How can an antibody grip a surface where greasy side chains lie among charges of both signs? It must cover the hydrophobic patches without stripping water from charges that then find no partner. That is the problem posed by this site on a Roadblock/LAMTOR2 domain-containing protein from Vitrella brassicaformis.

Target: MASSRASQPAMVIDTTSGKILRRDGKFDGDAEAVAAAVGKVVRNTGRMINKAEALHRVTVTFENAEYVILPISKDETRVFKKA

Starting antibody Fv: VH: QVQLPESGPRLVKPSETLSLTCSVSGESIDIDDAFWTWIRQHPGKGLEWIGNIILIEFADYSPSLKTRLTISIDTSKNQFYLRLNSATAADTAVYYCARFGRVYTEDGWFVYGMDVWGQGTTVTVSS VL: DIVMTQSPLSLPVTPGEPASISCRSSQSLESSSGYSRLDWYLQKPGQSPQLLIYLVSNRFSGVPDRFSGSGSGTYFTLKISRVEAEDVGVYYCMQLTFFPPTFGQGTKVEIK

Predicted structure:
């Protein structure tokens, strides 16, 4: 598929600051707001789990969209917007 | 056990497209806990990361290859692919597919490490 | 891109003796959280690479404890406390702290 490299909106964010490190696809207009919110989600969700566990994934589902949030490391979180 | 055999043409002419397939066995590629990765090794030289894909539509590419490079995935066939357009002799190499899987630290976090590799396939770009 | 420089490039060894390989980065590999994403891989003759060490000092499953990794900032070391014949091959460091991931040029370890 000629468009395979960027058909799903995605970004890489700094987990601590919520700043966007890289992005791909069409994160229309709201990418910075999504990134900041994702940072807060990851930090707040981490408070729910004891230190013997690691957060692997958070999925946030809306009527017309789904966000998959993958904490890759303490410094990097990846966010994917599914249709 | 997860295995990652590579396949595709071994000889590619200059200016044509280098196309390779990695067939994943032993686990489903339609998961979000691994990066599916291409690495190459030029004759008599070291390793070079080319790119990876996680989830069907998000790929990371080496900046030096980005304008010619596409990595894609077909979950129904449990395969992922490398396409490198406008091949030149500098693209002659052994090509490996690899998995960046989760490896855990003592404090319960994880990072990704290339814990599974294919056997490699040699591609020669020559007139 | 971050340049990773390995030393030595060729390391002839006698079985039973220690070996040490260094890897230097063109800039600090320490992230804002204090982690350094530095891995070591071994490519035995005729084989694909295999993971030895991740995150500077963590041994991958099945890797013998004679292998150890250490370092910080721009300088990292892989040590083999007692080299065995099966340890021959080319060792690569790889940084993943900063995009894109980059490898060192390799250190060939061979029996003299």
């Amino acid at each position: 598929m000629a468009s395979s490299r960027a058909s799903q909106p995605a970004m890489v964010i700094d987990t601590t600051s919520g700043k966007i490190l890289r992005r791909d696809g069409k994160f229309d207009g709201d990418a910075e707001a999504v990134a900041a919110a994702v940072g807060k989600v990851v930090r707040n969700t981490g408070r729910m789990i004891n230190k013997a566990e690691a957060l692997h994934r958070v999925t946030v589902t809306f009527e017309n969209a789904e966000y998959v949030i993958l904490p890759i490391s303490k410094d990097e979180t990846r966010v994917f917007k599914k249709a | 056990q997860v295995q990652l055999p590579e396949s595709g043409p071994r000889l590619v002419k200059p200016s044509e497209t280098l196309s390779l397939t990695c067939s994943v066995s032993g686990e489903s590629i339609d998961i979000d806990d691994a990066f599916w990765t291409w690495i190459r090794q030029h004759p008599g030289k070291g390793l070079e990361w080319i790119g990876n894909i996680i989830l069907i539509e998000f790929a990371d590419y080496s900046p030096s290859l980005k304008t010619r490079l596409t990595i894609s995935i077909d979950t129904s066939k449990n395969q992922f692919y490398l396409r490198l357009n406008s091949a030149t002799a500098a693209d002659t190499a052994v090509y490996y597919c690899a998995r960046f899987g989760r490896v855990y630290t003592e404090d319960g976090w994880f990072v990704y490490g290339m814990d599974v590799w294919g056997q490699g396939t040699t591609v020669t770009v020559s007139s | 891109d971050i340049v990773m420089t390995q030393s030595p490039l060729s390391l002839p060894v006698t079985p039973g003796e220690p070996a040490s390989i260094s890897c230097r980065s063109s800039q600090s590999l320490e992230s804002s959280s204090g982690y350094s994403r530095l891995d070591w891989y071994l490519q035995k003759p005729g084989q694909s690479p295999q993971l030895l060490i991740y995150l500077v000092s963590n041994r991958f499953s099945g890797v013998p404890d004679r292998f150890s990794g250490s370092g910080s900032g721009t300088y990292f070391t892989l040590k083999i406390s007692r080299v065995e014949a099966e340890d021959v091959g080319v060792y690569y460091c790889m940084q993943l702290t900063f995009f894109p991931p980059t490898f060192g040029q390799g250190t060939k370890v061979e029996i003299k």

Residues are numbered sequentially along each chain, not by an antibody convention. Every structure and outcome here is computed, and none is a laboratory measurement.

## Trial 1: Two loops

Heavy-chain R102 hydrogen-bonds to target H56, light-chain S31 does so to target D75, and light-chain S32 grazes target D14 and D75. What follows from heavy-chain R102Q with light-chain S31L and S32Y?

Prediction: Affinity falls, and the model cannot place the antibody reliably. Lost hydrogen bonds or added bulk could be responsible.

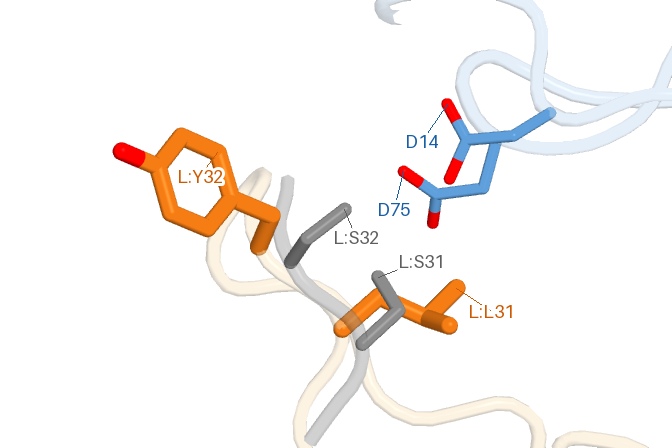
Light-chain S32Y and S31L near target D14 and D75, overlaid on the earlier pose, with old side chains gray, new ones orange and target residues blue. Only one of the repeated predictions is pictured each time, with dashes for its possible hydrogen bonds; the text goes by what most predictions agree on, which may be fewer bonds.

## Trial 2: Bulk and positive charge

Heavy-chain I54 rests against target L70 and F80, and heavy-chain D107 forms a salt bridge with target K74. What if heavy-chain I54W and D107R join light-chain S32K?

Prediction: The variant is expected to bind more weakly. Its pose is uncertain, though arginine might repel the lysine that aspartate attracted.

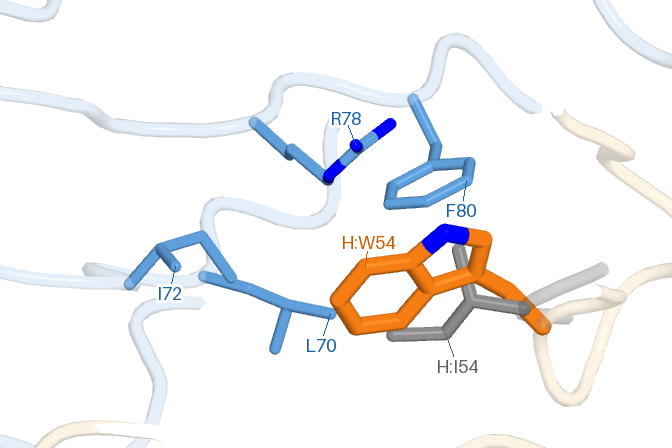
Heavy-chain I54W with target L70, I72, R78 and F80.

## Trial 3: Arginine to leucine

Heavy-chain R102 lies against target H56 as well as hydrogen-bonding to it. What does R102L do alone?

Prediction: Predicted affinity falls, with no dependable pose. Leucine can pack but has no side-chain hydrogen-bond donor, which suggests that arginine's polar tip or reach matters.

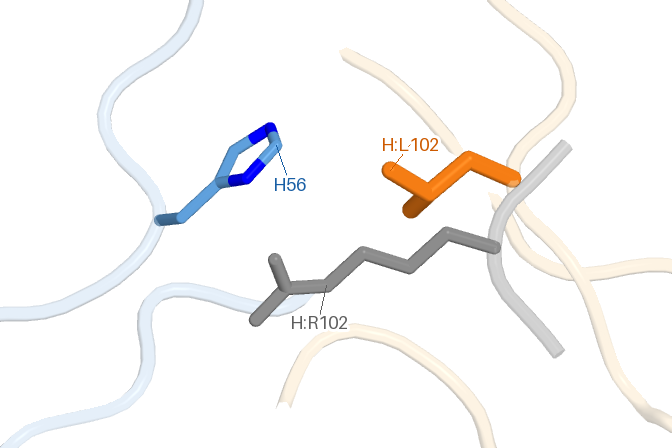
Heavy-chain R102L beside target H56.

## Trial 4: Smaller side chains

Heavy-chain F35 touches target I72 and R78, heavy-chain Y112 also meets I72, and heavy-chain D107 pairs with target K74. How do F35L, D107S and Y112V fare together?

Prediction: The combination is predicted to be deleterious. No clear arrangement emerges, and either reduced packing or the missing charge could contribute.

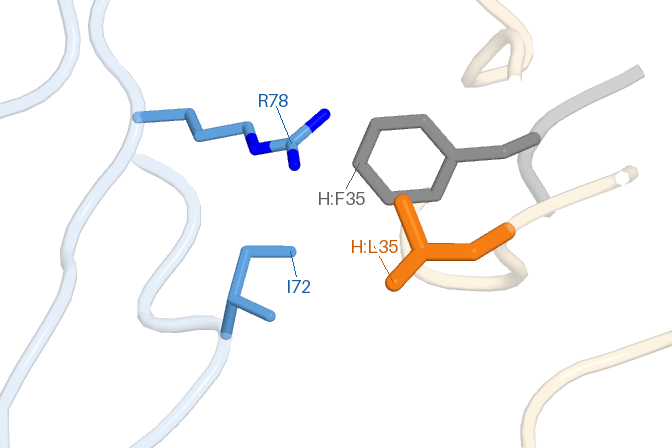
Heavy-chain F35L with target I72 and R78.

## Trial 5: A larger ring

Light-chain Y35 contacts target K74 through packing and a hydrogen bond. What happens with Y35W?

Prediction: The edit is predicted to be neutral, so the starting sequence remains the working design. Tryptophan lies against target S73 and K74 without the hydrogen bond, which may be dispensable or offset by broader packing.

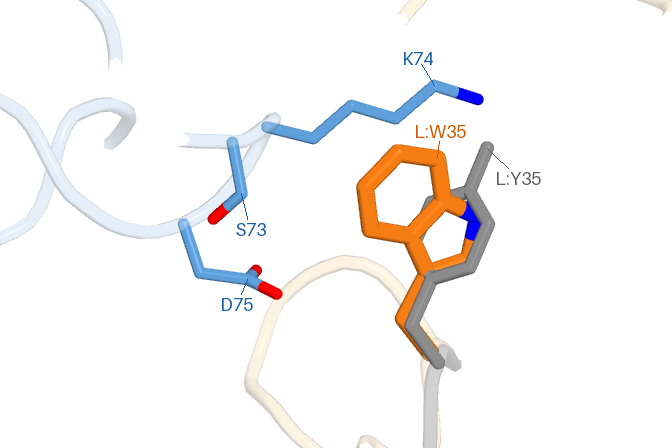
Light-chain Y35W near target S73, K74 and D75.

## Trial 6: Aromatic positions

Heavy-chain Y61 touches target R5, heavy-chain Y104 hydrogen-bonds to target H56, and light-chain F99 meets target R22. What about heavy-chain Y61W and Y104F with light-chain F99N?

Prediction: Weaker binding is predicted, and the pose is unresolved. A hydroxyl and a ring against arginine disappear together, so neither can be singled out.

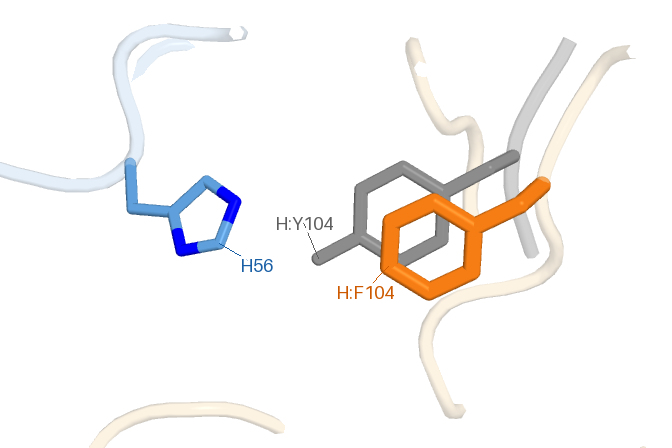
Heavy-chain Y104F beside target H56, overlaid on the earlier pose.

## Trial 7: Phenylalanine to threonine

Heavy-chain F58 spans target A10, V12, D24, R78 and F80. What is the effect of F58T?

Prediction: Computed affinity falls, and the antibody finds no convincing placement. Threonine is probably too small to cover this patch.

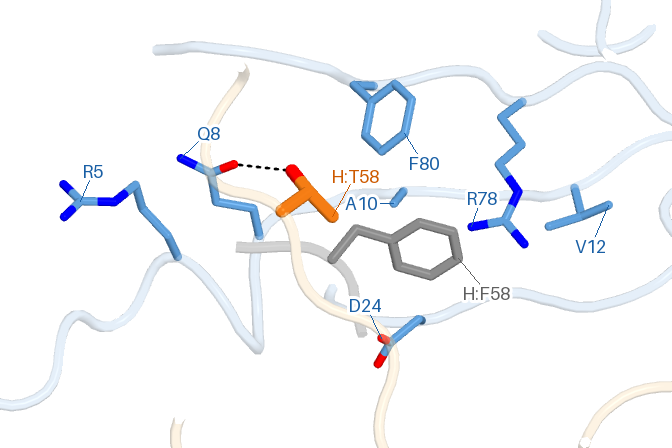
Heavy-chain F58T with target R5, Q8, A10, V12, D24, R78 and F80.

## Trial 8: Tyrosine to aspartate

Return to light-chain Y35 and its hydrogen bond and packing with target K74. What does Y35D do?

Prediction: Predicted affinity rises sharply, and Y35D enters the working design. The pose shifts, bringing light-chain S33 against target K74 and heavy-chain W109 against target T15, while heavy-chain Y104 loses its hydrogen bond to target H56. The aspartate itself sits near the like-charged target D75, so its contacts do not explain the gain.

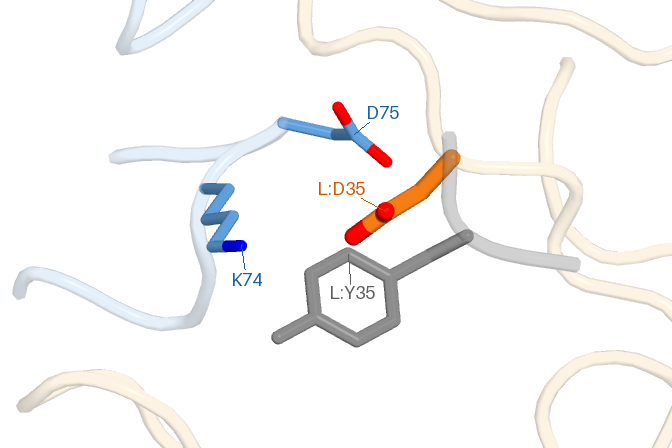
Light-chain Y35D near target K74 and D75.

## Trial 9: Across the heavy chain

Heavy-chain F35 still covers target I72 and R78, heavy-chain A59 has no lasting contact, and heavy-chain T105 brushes target A54. What comes of F35L, A59V and T105D?

Prediction: They are predicted to be strongly deleterious. Losing the ring is one possible cause, but no trustworthy pose is available to judge.

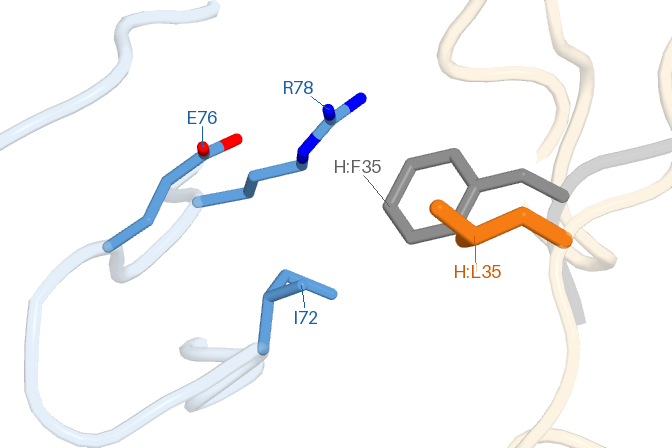
Heavy-chain F35L with target I72, E76 and R78.

## Trial 10: A loop glycine

Heavy-chain Y61 now lacks steady contact, heavy-chain G108 skims target K51 and E53 through L55, and light-chain S31 hydrogen-bonds to target D75. How do heavy-chain Y61L and G108I fare with light-chain S31E?

Prediction: Modelled affinity falls. In a shifted pose the isoleucine reaches target K74, but the glutamate presses against target D75, where repulsion may outweigh the added packing.

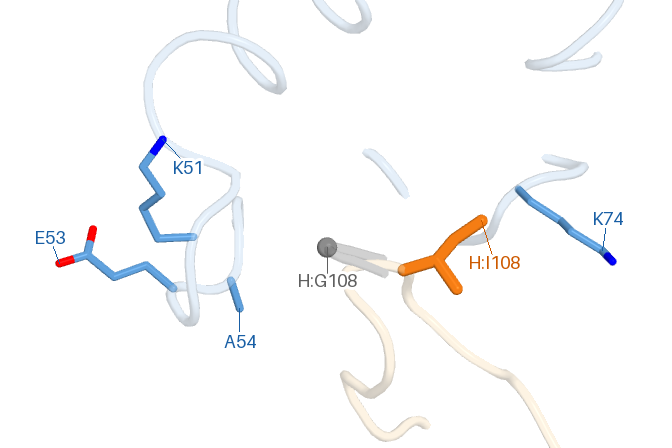
Heavy-chain G108I with target K51, E53, A54 and K74.

## Trial 11: Tyrosine to glutamate

Heavy-chain Y112 leans on target I72. What does Y112E change?

Prediction: Much weaker binding is expected. Glutamate makes no lasting contact, the pose moves, and heavy-chain R102 and W109 lose contacts with target H56 and K74, respectively. A charge is probably a poor substitute for a ring against isoleucine.

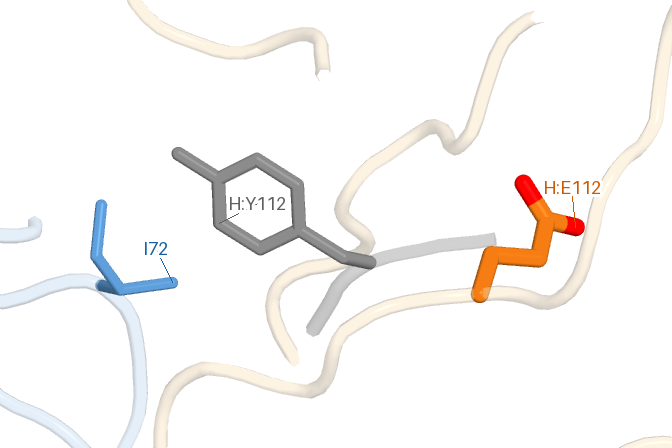
Heavy-chain Y112E beside target I72.

## Trial 12: Polar replacements

Heavy-chain I56 touches target V68 and F80, light-chain S32 now hydrogen-bonds to target D14, and light-chain R37 grazes target S73 and D75. What follows from heavy-chain I56T with light-chain S32D and R37Q?

Prediction: Predicted affinity falls steeply, leaving the pose undetermined. Reduced hydrophobic cover and extra negative charge near the target's aspartates are both plausible causes.

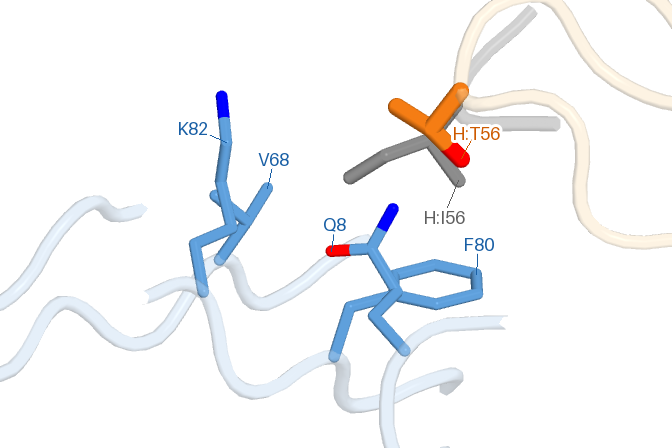
Heavy-chain I56T with target Q8, V68, F80 and K82, overlaid on the earlier pose.

## Trial 13: Asparagines in CDR-H1

Heavy-chain D33 brushes target H56, heavy-chain F35 meets target I72 and R78, and heavy-chain Y61 has no steady partner. What do D33N, F35N and Y61F do?

Prediction: The set is predicted to be deleterious. The pose shifts and heavy-chain N33 hydrogen-bonds to the backbone of target P71, but heavy-chain N35 and Y112 are off target I72. That lost aromatic packing may cost more than the bond provides.

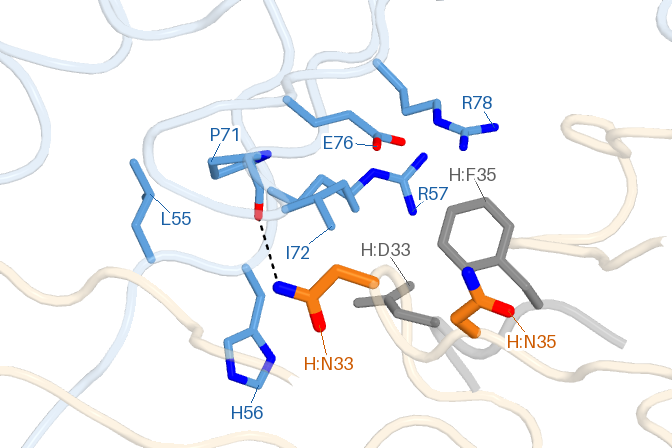
Heavy-chain D33N and F35N with target L55, H56, R57, P71, I72, E76 and R78.

## Trial 14: Methyl to hydroxyl

Heavy-chain V111 has no consistent target contact. What happens with the similarly sized V111T?

Prediction: The variant is predicted to bind far more weakly. Threonine only grazes target I72 and S73, and heavy-chain W109 leaves target T15. These small changes hardly explain the loss; perhaps valine supports the loop's shape.

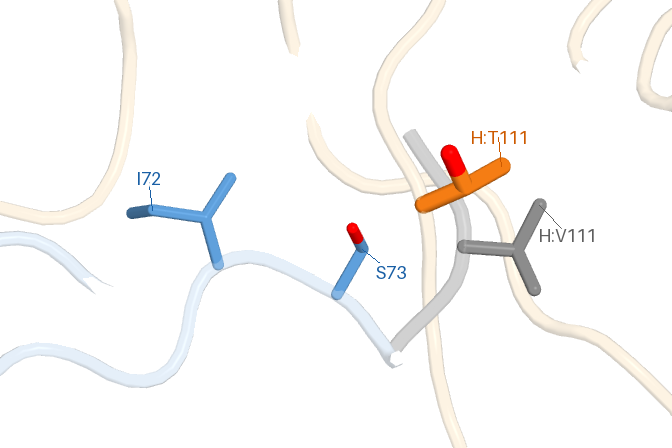
Heavy-chain V111T near target I72 and S73.

## Trial 15: Valine, glycine and lysine

Heavy-chain A59 and light-chain L96 lack steady contacts, while light-chain S31 hydrogen-bonds to target D75. How do heavy-chain A59V and light-chain S31G and L96K fare?

Prediction: The set is predicted to be beneficial, and all three edits join the working design. The valine stays clear of the target, the glycine brushes target D75, and the lysine grazes target E76. A shift in pose puts heavy-chain I54 against target L70 and F80 and eases the like-charge approach of light-chain D35 to target D75. Both may help, but no single edit can be credited.

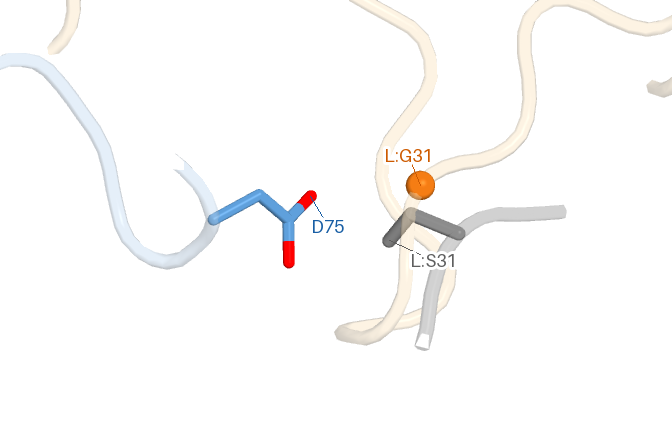
Light-chain S31G beside target D75.

## Trial 16: Leucine, glutamine and serine

Heavy-chain F35 lies against target I72 and R78, whereas heavy-chain V103 and light-chain T97 have no steady target partners. What about heavy-chain F35L and V103Q with light-chain T97S?

Prediction: Expected affinity falls. The pose shifts, leucine only skims target I72 and R78, and the other two positions still lack lasting contacts. Thinner packing is a likely contributor.

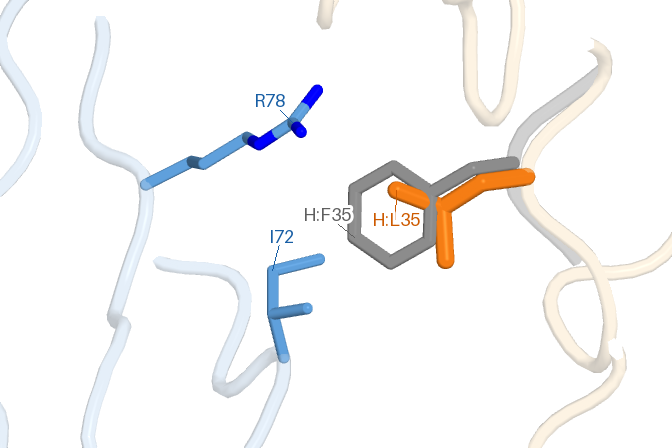
Heavy-chain F35L with target I72 and R78, the earlier binder overlaid on the new pose.

## What this target wants

The best design comes from trial 15 and carries heavy-chain A59V and light-chain S31G, Y35D and L96K. It is predicted to bind far more tightly than the start, with moderate confidence in the modelled interface.

Final design: VH: QVQLPESGPRLVKPSETLSLTCSVSGESIDIDDAFWTWIRQHPGKGLEWIGNIILIEFVDYSPSLKTRLTISIDTSKNQFYLRLNSATAADTAVYYCARFGRVYTEDGWFVYGMDVWGQGTTVTVSS VL: DIVMTQSPLSLPVTPGEPASISCRSSQSLEGSSGDSRLDWYLQKPGQSPQLLIYLVSNRFSGVPDRFSGSGSGTYFTLKISRVEAEDVGVYYCMQKTFFPPTFGQGTKVEIK

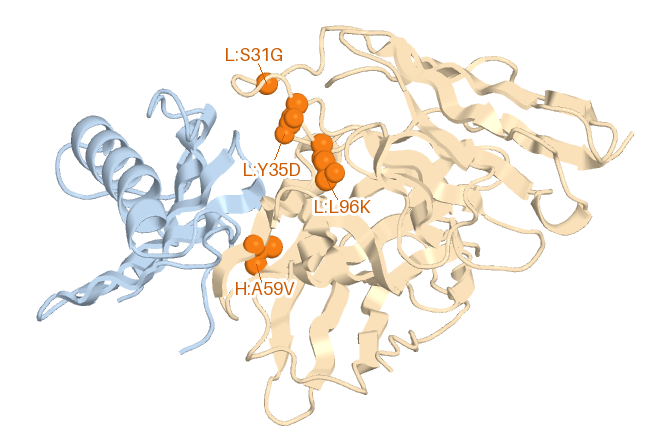
The final complex, with the target pale blue, the binder pale orange and side chains that differ from the start as orange spheres.

The predictions favor hydrophobic cover on the target's strands: heavy-chain I54 and L55 over target V68, L70 and F80, and aromatic heavy-chain F58 over target A10 and F80. Around target I72 they favor the rings of heavy-chain F35, F110 and Y112. Every variant replacing F35 fares worse, although each carries other edits too.

Polar partners surround this core in the final model. Heavy-chain R102 and Y104 hydrogen-bond to target H56, and light-chain S32 and S33 do so to target D14 and D75. Salt bridges join heavy-chain D33 to target R57, heavy-chain D60 to target R22 and R78, heavy-chain D107 to target K74, and light-chain R37 to target E76.

The single edits most clearly favor aspartate over a ring at light-chain position 35, and argue against heavy-chain R102L, F58T, Y112E and V111T. Acids at light-chain positions 31 and 32 also look unfavorable, though they appear only in combinations. Judge each edit by the whole interface, since even a residue with no steady target contact can change predicted affinity greatly.